The target is a cupin type-2 domain-containing protein from Novosphingobium endophyticum.

Target sequence: MPRSDALDFPRGGIQARYIELPKDELLAVYLQQGIPGHDAQGFHRTGTLDLVLLLEGRLRLLLDEGEVVLEPGDVVVQRDTNHAWRAGDDPARCFVVVSRPEDLP

Starting nanobody, numbered sequentially along the chain: QVQLVESGGGLVRTGGSLRLSCAASGSLNGLLYFKWYRQAPGLQREWIATIVSESYKKYASSVEGRFTGSRENEETVYLYLNNLEPEDTAVYYCEVRQYLSVESYWGQGTQVTVSS

Predicted complex (target, then binder):
Amino acid sequence: MPRSDALDFPRGGIQARYIELPKDELLAVYLQQGIPGHDAQGFHRTGTLDLVLLLEGRLRLLLDEGEVVLEPGDVVVQRDTNHAWRAGDDPARCFVVVSRPEDLP
Amino acid sequence: QVQLVESGGGLVRTGGSLRLSCAASGSLNGLLYFKWYRQAPGLQREWIATIVSESYKKYASSVEGRFTGSRENEETVYLYLNNLEPEDTAVYYCEVRQYLSVESYWGQGTQVTVSS
């Protein structure tokens, strides 16, 4: 779950950070401007293994087939799927661990 | 590091106008949006405007209709203060946020003083 700078760390590396996903109203404005690597609905792939812990707010994970609803305390392991996030009426705060595996044994 | 510089404050008479500016520089790597706040002596900092784009701007009711924000470019916004009143006297602050970042960056503020 990188920022627009998804190429900032080398393969085999791991990053951990807090992020804030924008509420839907603000996301729509960002999408109109264009978010690198995202389609018009916010779907993207990262080439990473992501662990996403929802800390605060509410979050929908949209997939090519279906969606998952997260509540605070929930964890999702994202294995390079085409996906989009929707926070609804309020921003969502997450802790994210991102691994850029090349050849995991 | 991200740096913000506010400018444009000064002393004006009641009914006067000013243009404040907020310029961000440094390690900017995402989509930005800006907020304006003010803090009068002895009071808490008050949100007054959010400027995301030319088509997305929001204002506190206390300033709506008198203050107008505009986005000069990706790194610079203006706040036009019109029909100023003594109660608008405050230090005006700008905050910048980046897409997905939990961090906020603030300037040092610019003083606006409105005399009767």

All structures and effects on binding described here come from computation, not from experiment.

What happens on changing the binder's leucine 100 to alanine and serine 101 to leucine, both in CDR3?

The variant is expected to reduce affinity. Ala100 keeps the backbone hydrogen bond to the target's Glu20 but no longer packs against its Leu21, and Leu101 makes no lasting contact. Lost hydrophobic packing is a plausible cause.

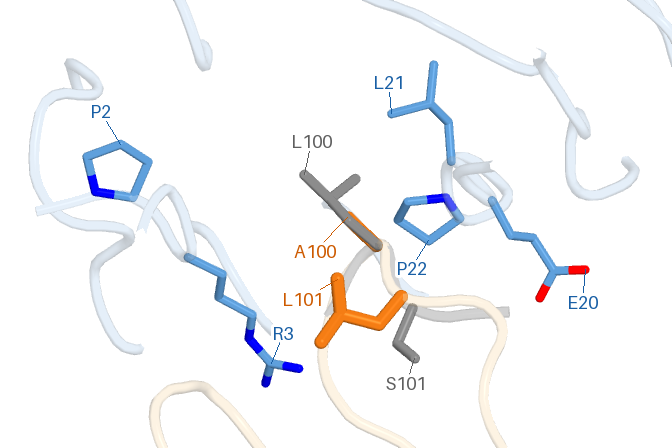
Leucine 100 to alanine and serine 101 to leucine near the target's Glu20, Leu21 and Pro22, with old side chains gray, new ones orange and target residues blue. The close-ups each come from a single predicted structure, whose polar contacts are dashed; the text goes by what most predictions agree on, which may be fewer bonds.

What about lysine 57 to leucine in CDR2, with serine 101 to aspartate?

This pair is expected to enhance affinity and becomes the parent sequence. Position 57 stays off the target, and Asp101, like the serine, only grazes the target's Glu20. The binder's Leu31 gains packing on the target's Gln33, but the edited residues' own contacts do not explain the improvement.

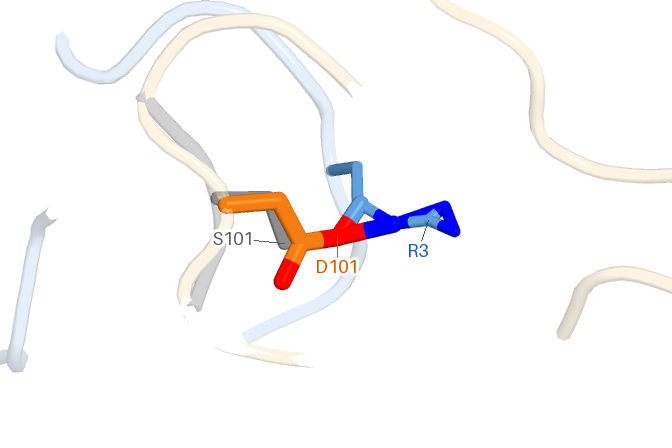
Serine 101 to aspartate, with the target's Arg3.

How does tyrosine 56 to tryptophan in CDR2 fare alongside leucine 100 to phenylalanine?

It is expected to reduce affinity sharply, and no reliable binding pose emerges. In the parent sequence, Tyr56 hydrogen-bonds to the target's Glu25 and packs against Glu25 and Val29, while Leu100 rests on the target's Ile19. Either larger ring may fit poorly.

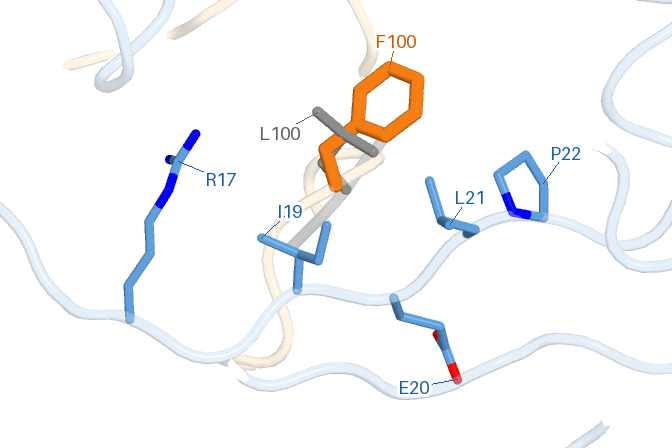
Leucine 100 to phenylalanine beside the target's Ile19, Glu20 and Leu21.

What follows from serine 53 to tryptophan in CDR2 and glutamine 98 to aspartate in CDR3?

A large reduction in affinity is expected. Trp53 packs against the target's Val29, Tyr30 and Gln33, where serine only brushed Val29, and Asp98 loses a faint contact with Tyr30. The binder also loses Leu31's packing on Gln33 and Tyr56's hydrogen bond, so the added bulk may disturb neighboring contacts.

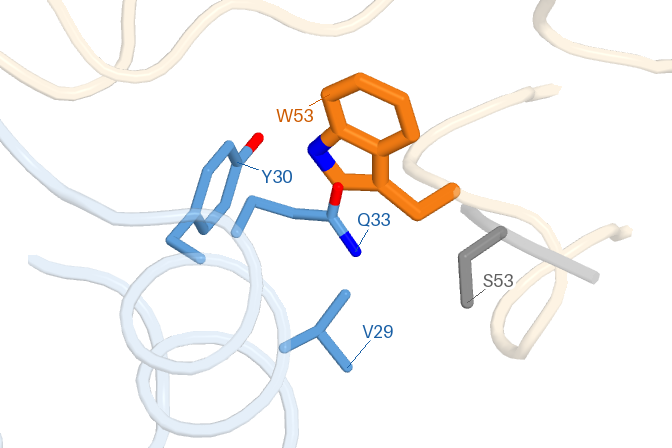
Serine 53 to tryptophan beside the target's Val29, Tyr30 and Gln33.

What do tyrosine 99 to leucine and tyrosine 105 to aspartate do in CDR3?

They are expected to reduce affinity. Leu99 retains the target's Pro22 and Tyr30 but not Ile35, suggesting that a ring spans this patch better. Position 105 stays off the target. The binder gains a backbone hydrogen bond from Leu32 to Tyr30, but loses Tyr56's hydrogen bond and Leu100's packing on Ile19.

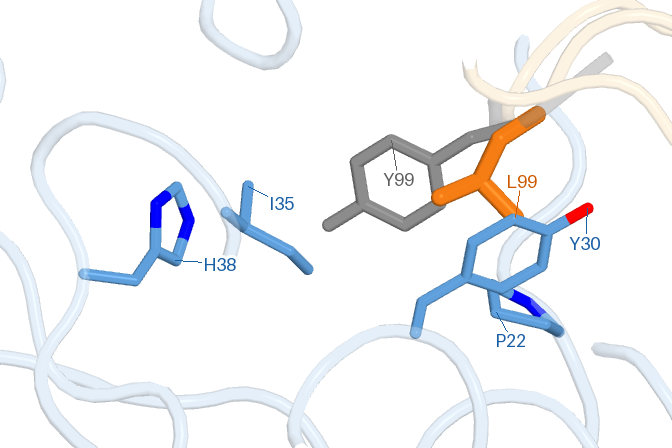
Tyrosine 99 to leucine among the target's Pro22, Tyr30 and Ile35.

And valine 102 to leucine with tyrosine 105 to phenylalanine, also in CDR3?

Reduced affinity is expected. Val102 lies against the target's Tyr18, Ile19 and Glu20, whereas Leu102 keeps Glu20 and trades the others for Arg93. Phe105 hardly reaches the target's Arg3. Compact valine may sit better against this strand.

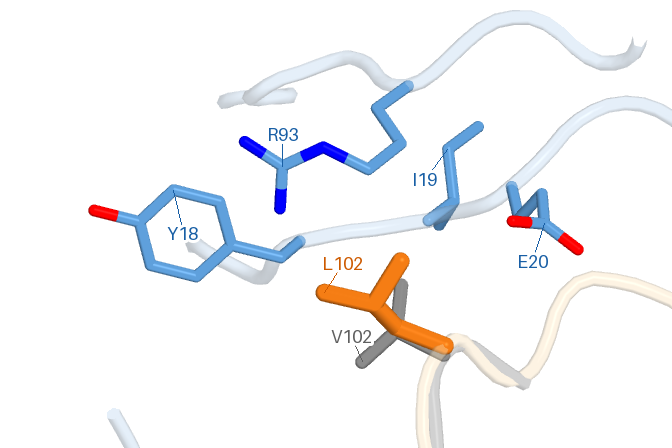
Valine 102 to leucine near the target's Tyr18, Ile19, Glu20 and Arg93.

What comes of leucine 32 to aspartate in CDR1 with tyrosine 99 to phenylalanine?

The variant is expected to reduce affinity. Phe99 keeps the tyrosine's packing partners, and position 32 only skims the target's Tyr30 before and after. The binder's Leu100 loses the target's Ile19, but the contacts otherwise offer little explanation.

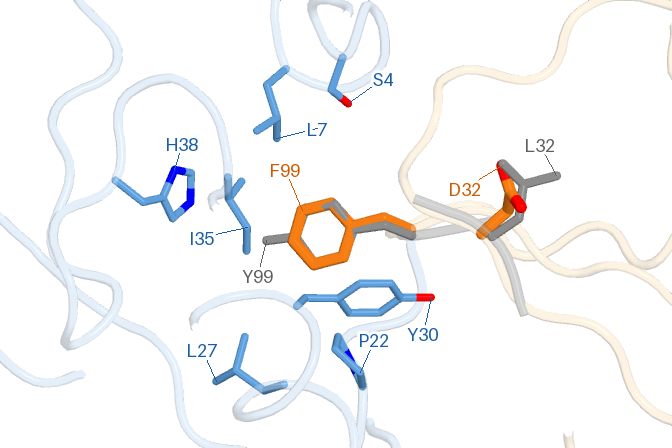
Tyrosine 99 to phenylalanine and leucine 32 to aspartate near the target's Pro22, Tyr30 and Ile35.

How about tyrosine 33 to lysine in CDR1 with valine 52 to phenylalanine in CDR2?

These edits are expected to enhance affinity, and both enter the parent sequence. Lys33 only brushes the target's Leu26, on which tyrosine packed. Phe52 keeps valine's contacts with the target's Leu26 and Val29, adding Tyr30 and a backbone hydrogen bond to Gln33. The binder's Tyr56 also reaches Leu26. Broader coverage of this helix may help, though neither edit is tested alone.

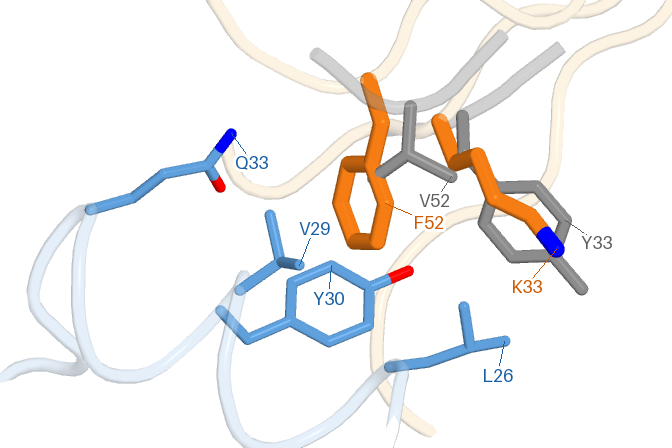
Valine 52 to phenylalanine and tyrosine 33 to lysine beside the target's Leu26, Val29, Tyr30 and Gln33.

What if the edits are tyrosine 99 to valine and leucine 100 to aspartate?

They are expected to reduce affinity greatly, leaving no dependable pose. Valine is probably too short to replace the ring among the target's Pro22, Tyr30 and Ile35. Aspartate would put a negative charge where leucine met the target's hydrophobic Ile19 and Leu21, next to acidic Glu20.

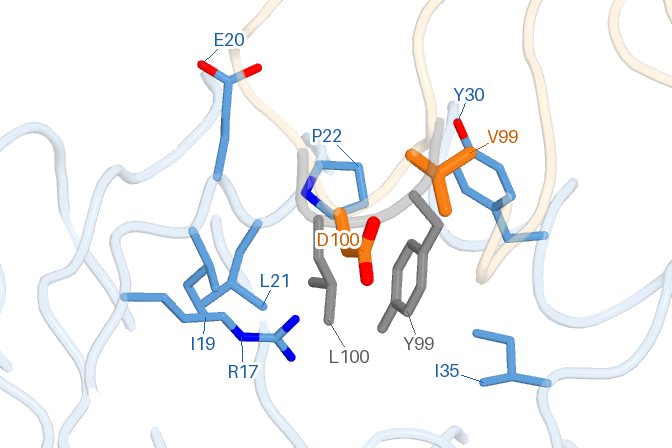
Tyrosine 99 to valine and leucine 100 to aspartate, overlaid on the parent pose near the target's Ile19, Leu21, Pro22 and Tyr30.

How does tyrosine 99 to phenylalanine do with valine 102 to tyrosine?

This combination is expected to reduce affinity. Phe99 retains the ring's contacts and adds the target's Leu27. Tyr102 keeps the target's Tyr18 and Ile19 but exchanges Glu20 for Arg93, while the binder's Leu100 loses Ile19. A large residue at 102 may crowd its neighbor.

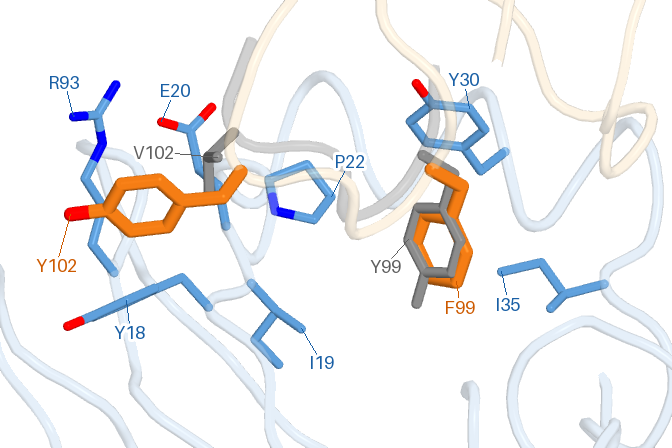
Tyrosine 99 to phenylalanine and valine 102 to tyrosine near the target's Tyr18, Ile19, Tyr30 and Arg93.

What is the effect of tyrosine 99 to leucine with leucine 100 to valine?

A steep reduction in affinity is expected, and the binder cannot be placed with confidence. Both residues stay hydrophobic but shrink, probably weakening the packing on the target's Ile35 and on its Ile19 and Leu21. Shape seems to matter alongside hydrophobicity.

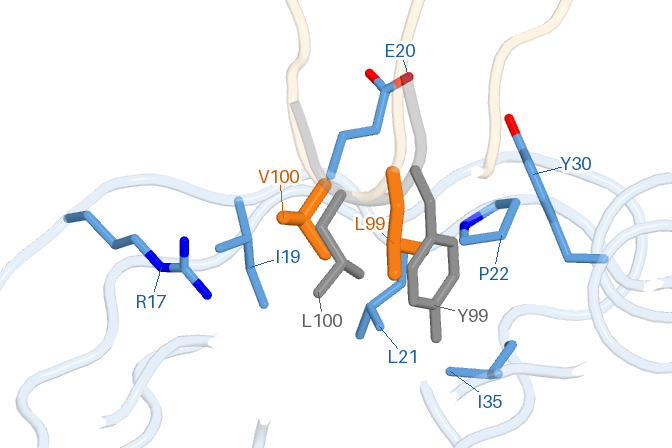
Tyrosine 99 to leucine and leucine 100 to valine, overlaid on the parent pose near the target's Ile19, Leu21, Tyr30 and Ile35.

And phenylalanine 52 to tyrosine with tyrosine 99 to leucine?

The pair is expected to reduce affinity markedly. Tyr52 holds only the target's Val29, giving up Leu26, Tyr30 and the backbone hydrogen bond to Gln33. Its hydroxyl may suit this largely nonpolar surface poorly. Leu99 again misses the target's Ile35.

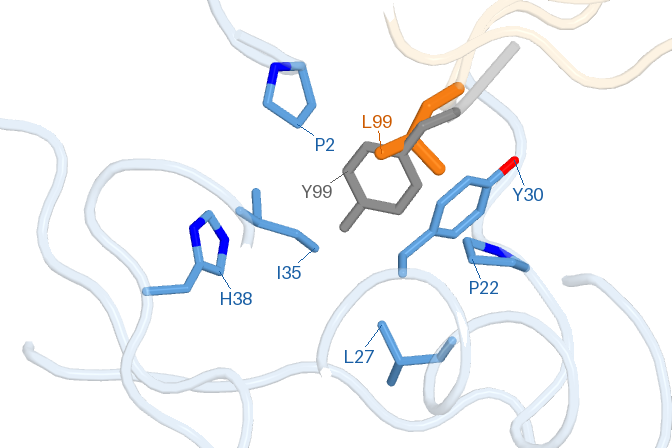
Tyrosine 99 to leucine near the target's Pro22, Leu27, Tyr30 and Ile35.

What results from phenylalanine 52 to valine with arginine 97 to lysine in CDR3?

The variant is expected to enhance affinity and becomes the parent sequence. Val52 touches only the target's Leu26, while the binder's Lys33 now packs there too and its Leu31 regains Gln33. Lys97 preserves the salt bridge to the target's Glu20 without arginine's close approach to the positive Arg93. Relieved repulsion could contribute, but the edits are not separated, and some contacts, including Tyr56's hydrogen bond, are lost.

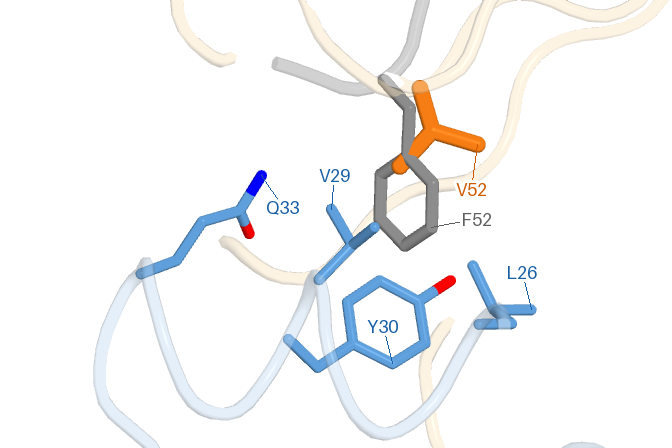
Phenylalanine 52 to valine beside the target's Leu26, Val29, Tyr30 and Gln33.

What happens with lysine 33 to histidine and leucine 100 to glycine?

Affinity is expected to be greatly reduced. His33 keeps the target's Leu26 and adds a hydrogen bond to its Tyr30. Gly100 retains the backbone bond to the target's Glu20 but has no side chain to rest on Ile19. Lost packing and a more flexible loop may outweigh the new bond.

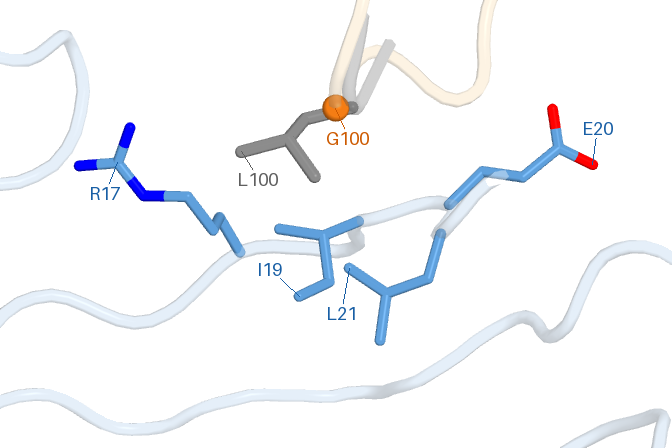
Leucine 100 to glycine near the target's Arg17, Ile19, Glu20 and Leu21.

How do leucine 100 to lysine and valine 102 to asparagine fare?

They are expected to reduce affinity severely, with no convincing pose. Leu100 packed on the target's Ile19, and Val102 on its Tyr18, Ile19 and Arg93. Charged or polar replacements would probably be costly to bury there.

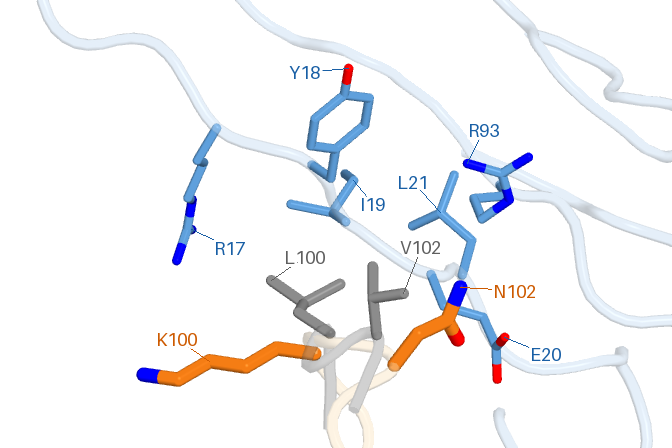
Leucine 100 to lysine and valine 102 to asparagine, overlaid on the parent pose near the target's Tyr18, Ile19 and Arg93.

What about glycine 30 to asparagine in CDR1 with valine 52 to arginine?

This variant is expected to reduce affinity substantially. Arg52 forms a salt bridge with the target's Glu25 and packs on Leu26 and Val29, but also approaches the positive Lys23. Asn30 loses glycine's slight contact with the target's Gln33. Repulsion or partial burial of the charge may outweigh the salt bridge.

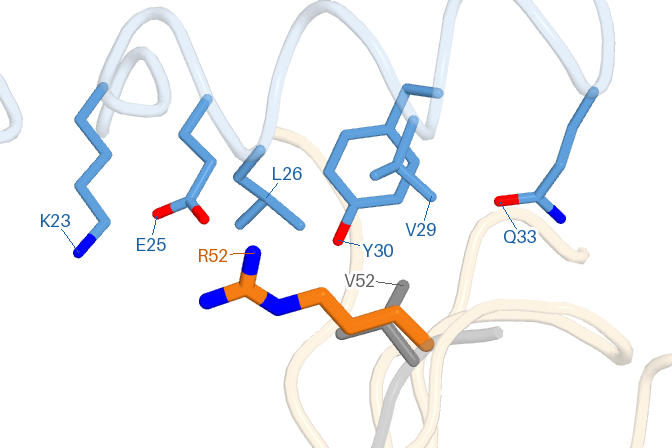
Valine 52 to arginine near the target's Lys23, Glu25, Leu26 and Val29.

What do valine 52 to asparagine and lysine 58 to phenylalanine do in CDR2?

A large reduction in affinity is expected, and the pose becomes uncertain. Phenylalanine cannot make Lys58's salt bridge with the target's Glu25, and asparagine puts a polar group where valine met the target's Leu26. Either could be responsible.

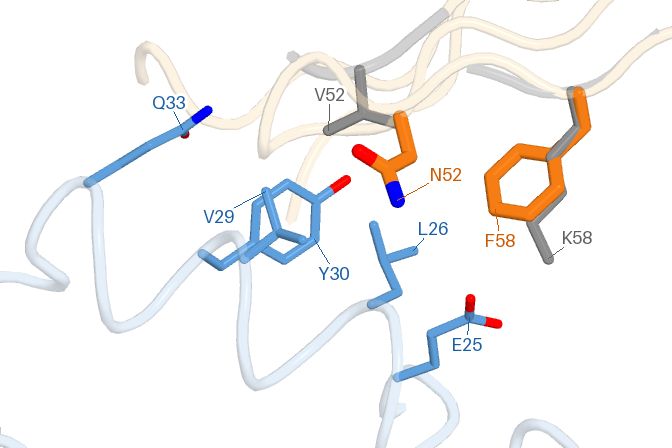
Lysine 58 to phenylalanine and valine 52 to asparagine, overlaid on the parent pose near the target's Glu25, Leu26 and Val29.

And serine 53 to asparagine with tyrosine 99 to phenylalanine?

These edits are expected to leave affinity about unchanged, and the parent sequence stays. Asn53, like serine, only grazes the target's Val29 and Gln33. Phe99 keeps the target's Pro22, Tyr30 and Ile35, suggesting that the ring matters more than its hydroxyl.

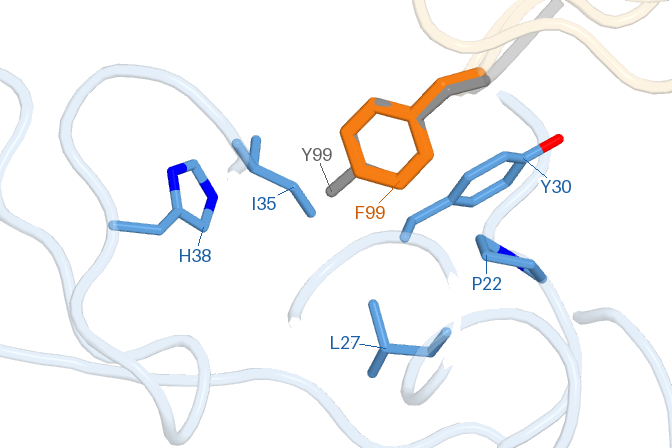
Tyrosine 99 to phenylalanine among the target's Pro22, Tyr30 and Ile35.

Which design comes out best overall?

It carries tyrosine 33 to lysine, lysine 57 to leucine, arginine 97 to lysine and serine 101 to aspartate. Its interface is confidently predicted, and it is expected to bind far more tightly than the starting nanobody.

Final sequence: QVQLVESGGGLVRTGGSLRLSCAASGSLNGLLKFKWYRQAPGLQREWIATIVSESYLKYASSVEGRFTGSRENEETVYLYLNNLEPEDTAVYYCEVKQYLDVESYWGQGTQVTVSS

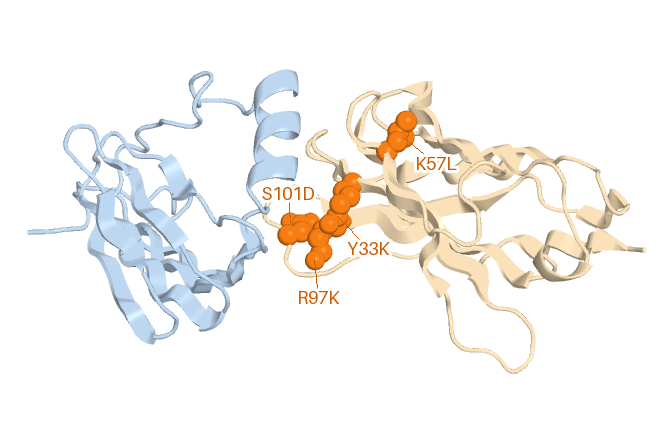
The final complex, with the target pale blue, the binder pale orange and side chains that differ from the start as orange spheres.

What does this target want from a binder?

The predictions favor hydrophobic packing flanked by salt bridges. In CDR3, they favor an aromatic ring at 99 against the target's Pro22, Tyr30 and Ile35, leucine at 100 against Ile19 with a backbone hydrogen bond to Glu20, and compact valine at 102 against Tyr18 and Ile19. On the target's helix, the binder's Leu31 covers Tyr30 and Gln33, while Lys33, a nonpolar residue at 52 and Tyr56 gather around Leu26. The binder's Lys97 and Lys58 pair with the target's Glu20 and Glu25, respectively.

Since the edits come in pairs, individual preferences remain inferences. The predictions disfavor variants that remove the ring at 99, replace Leu100 or Val102, put polar groups at 52, introduce tryptophan at 53 or 56, or give up the charge at 58.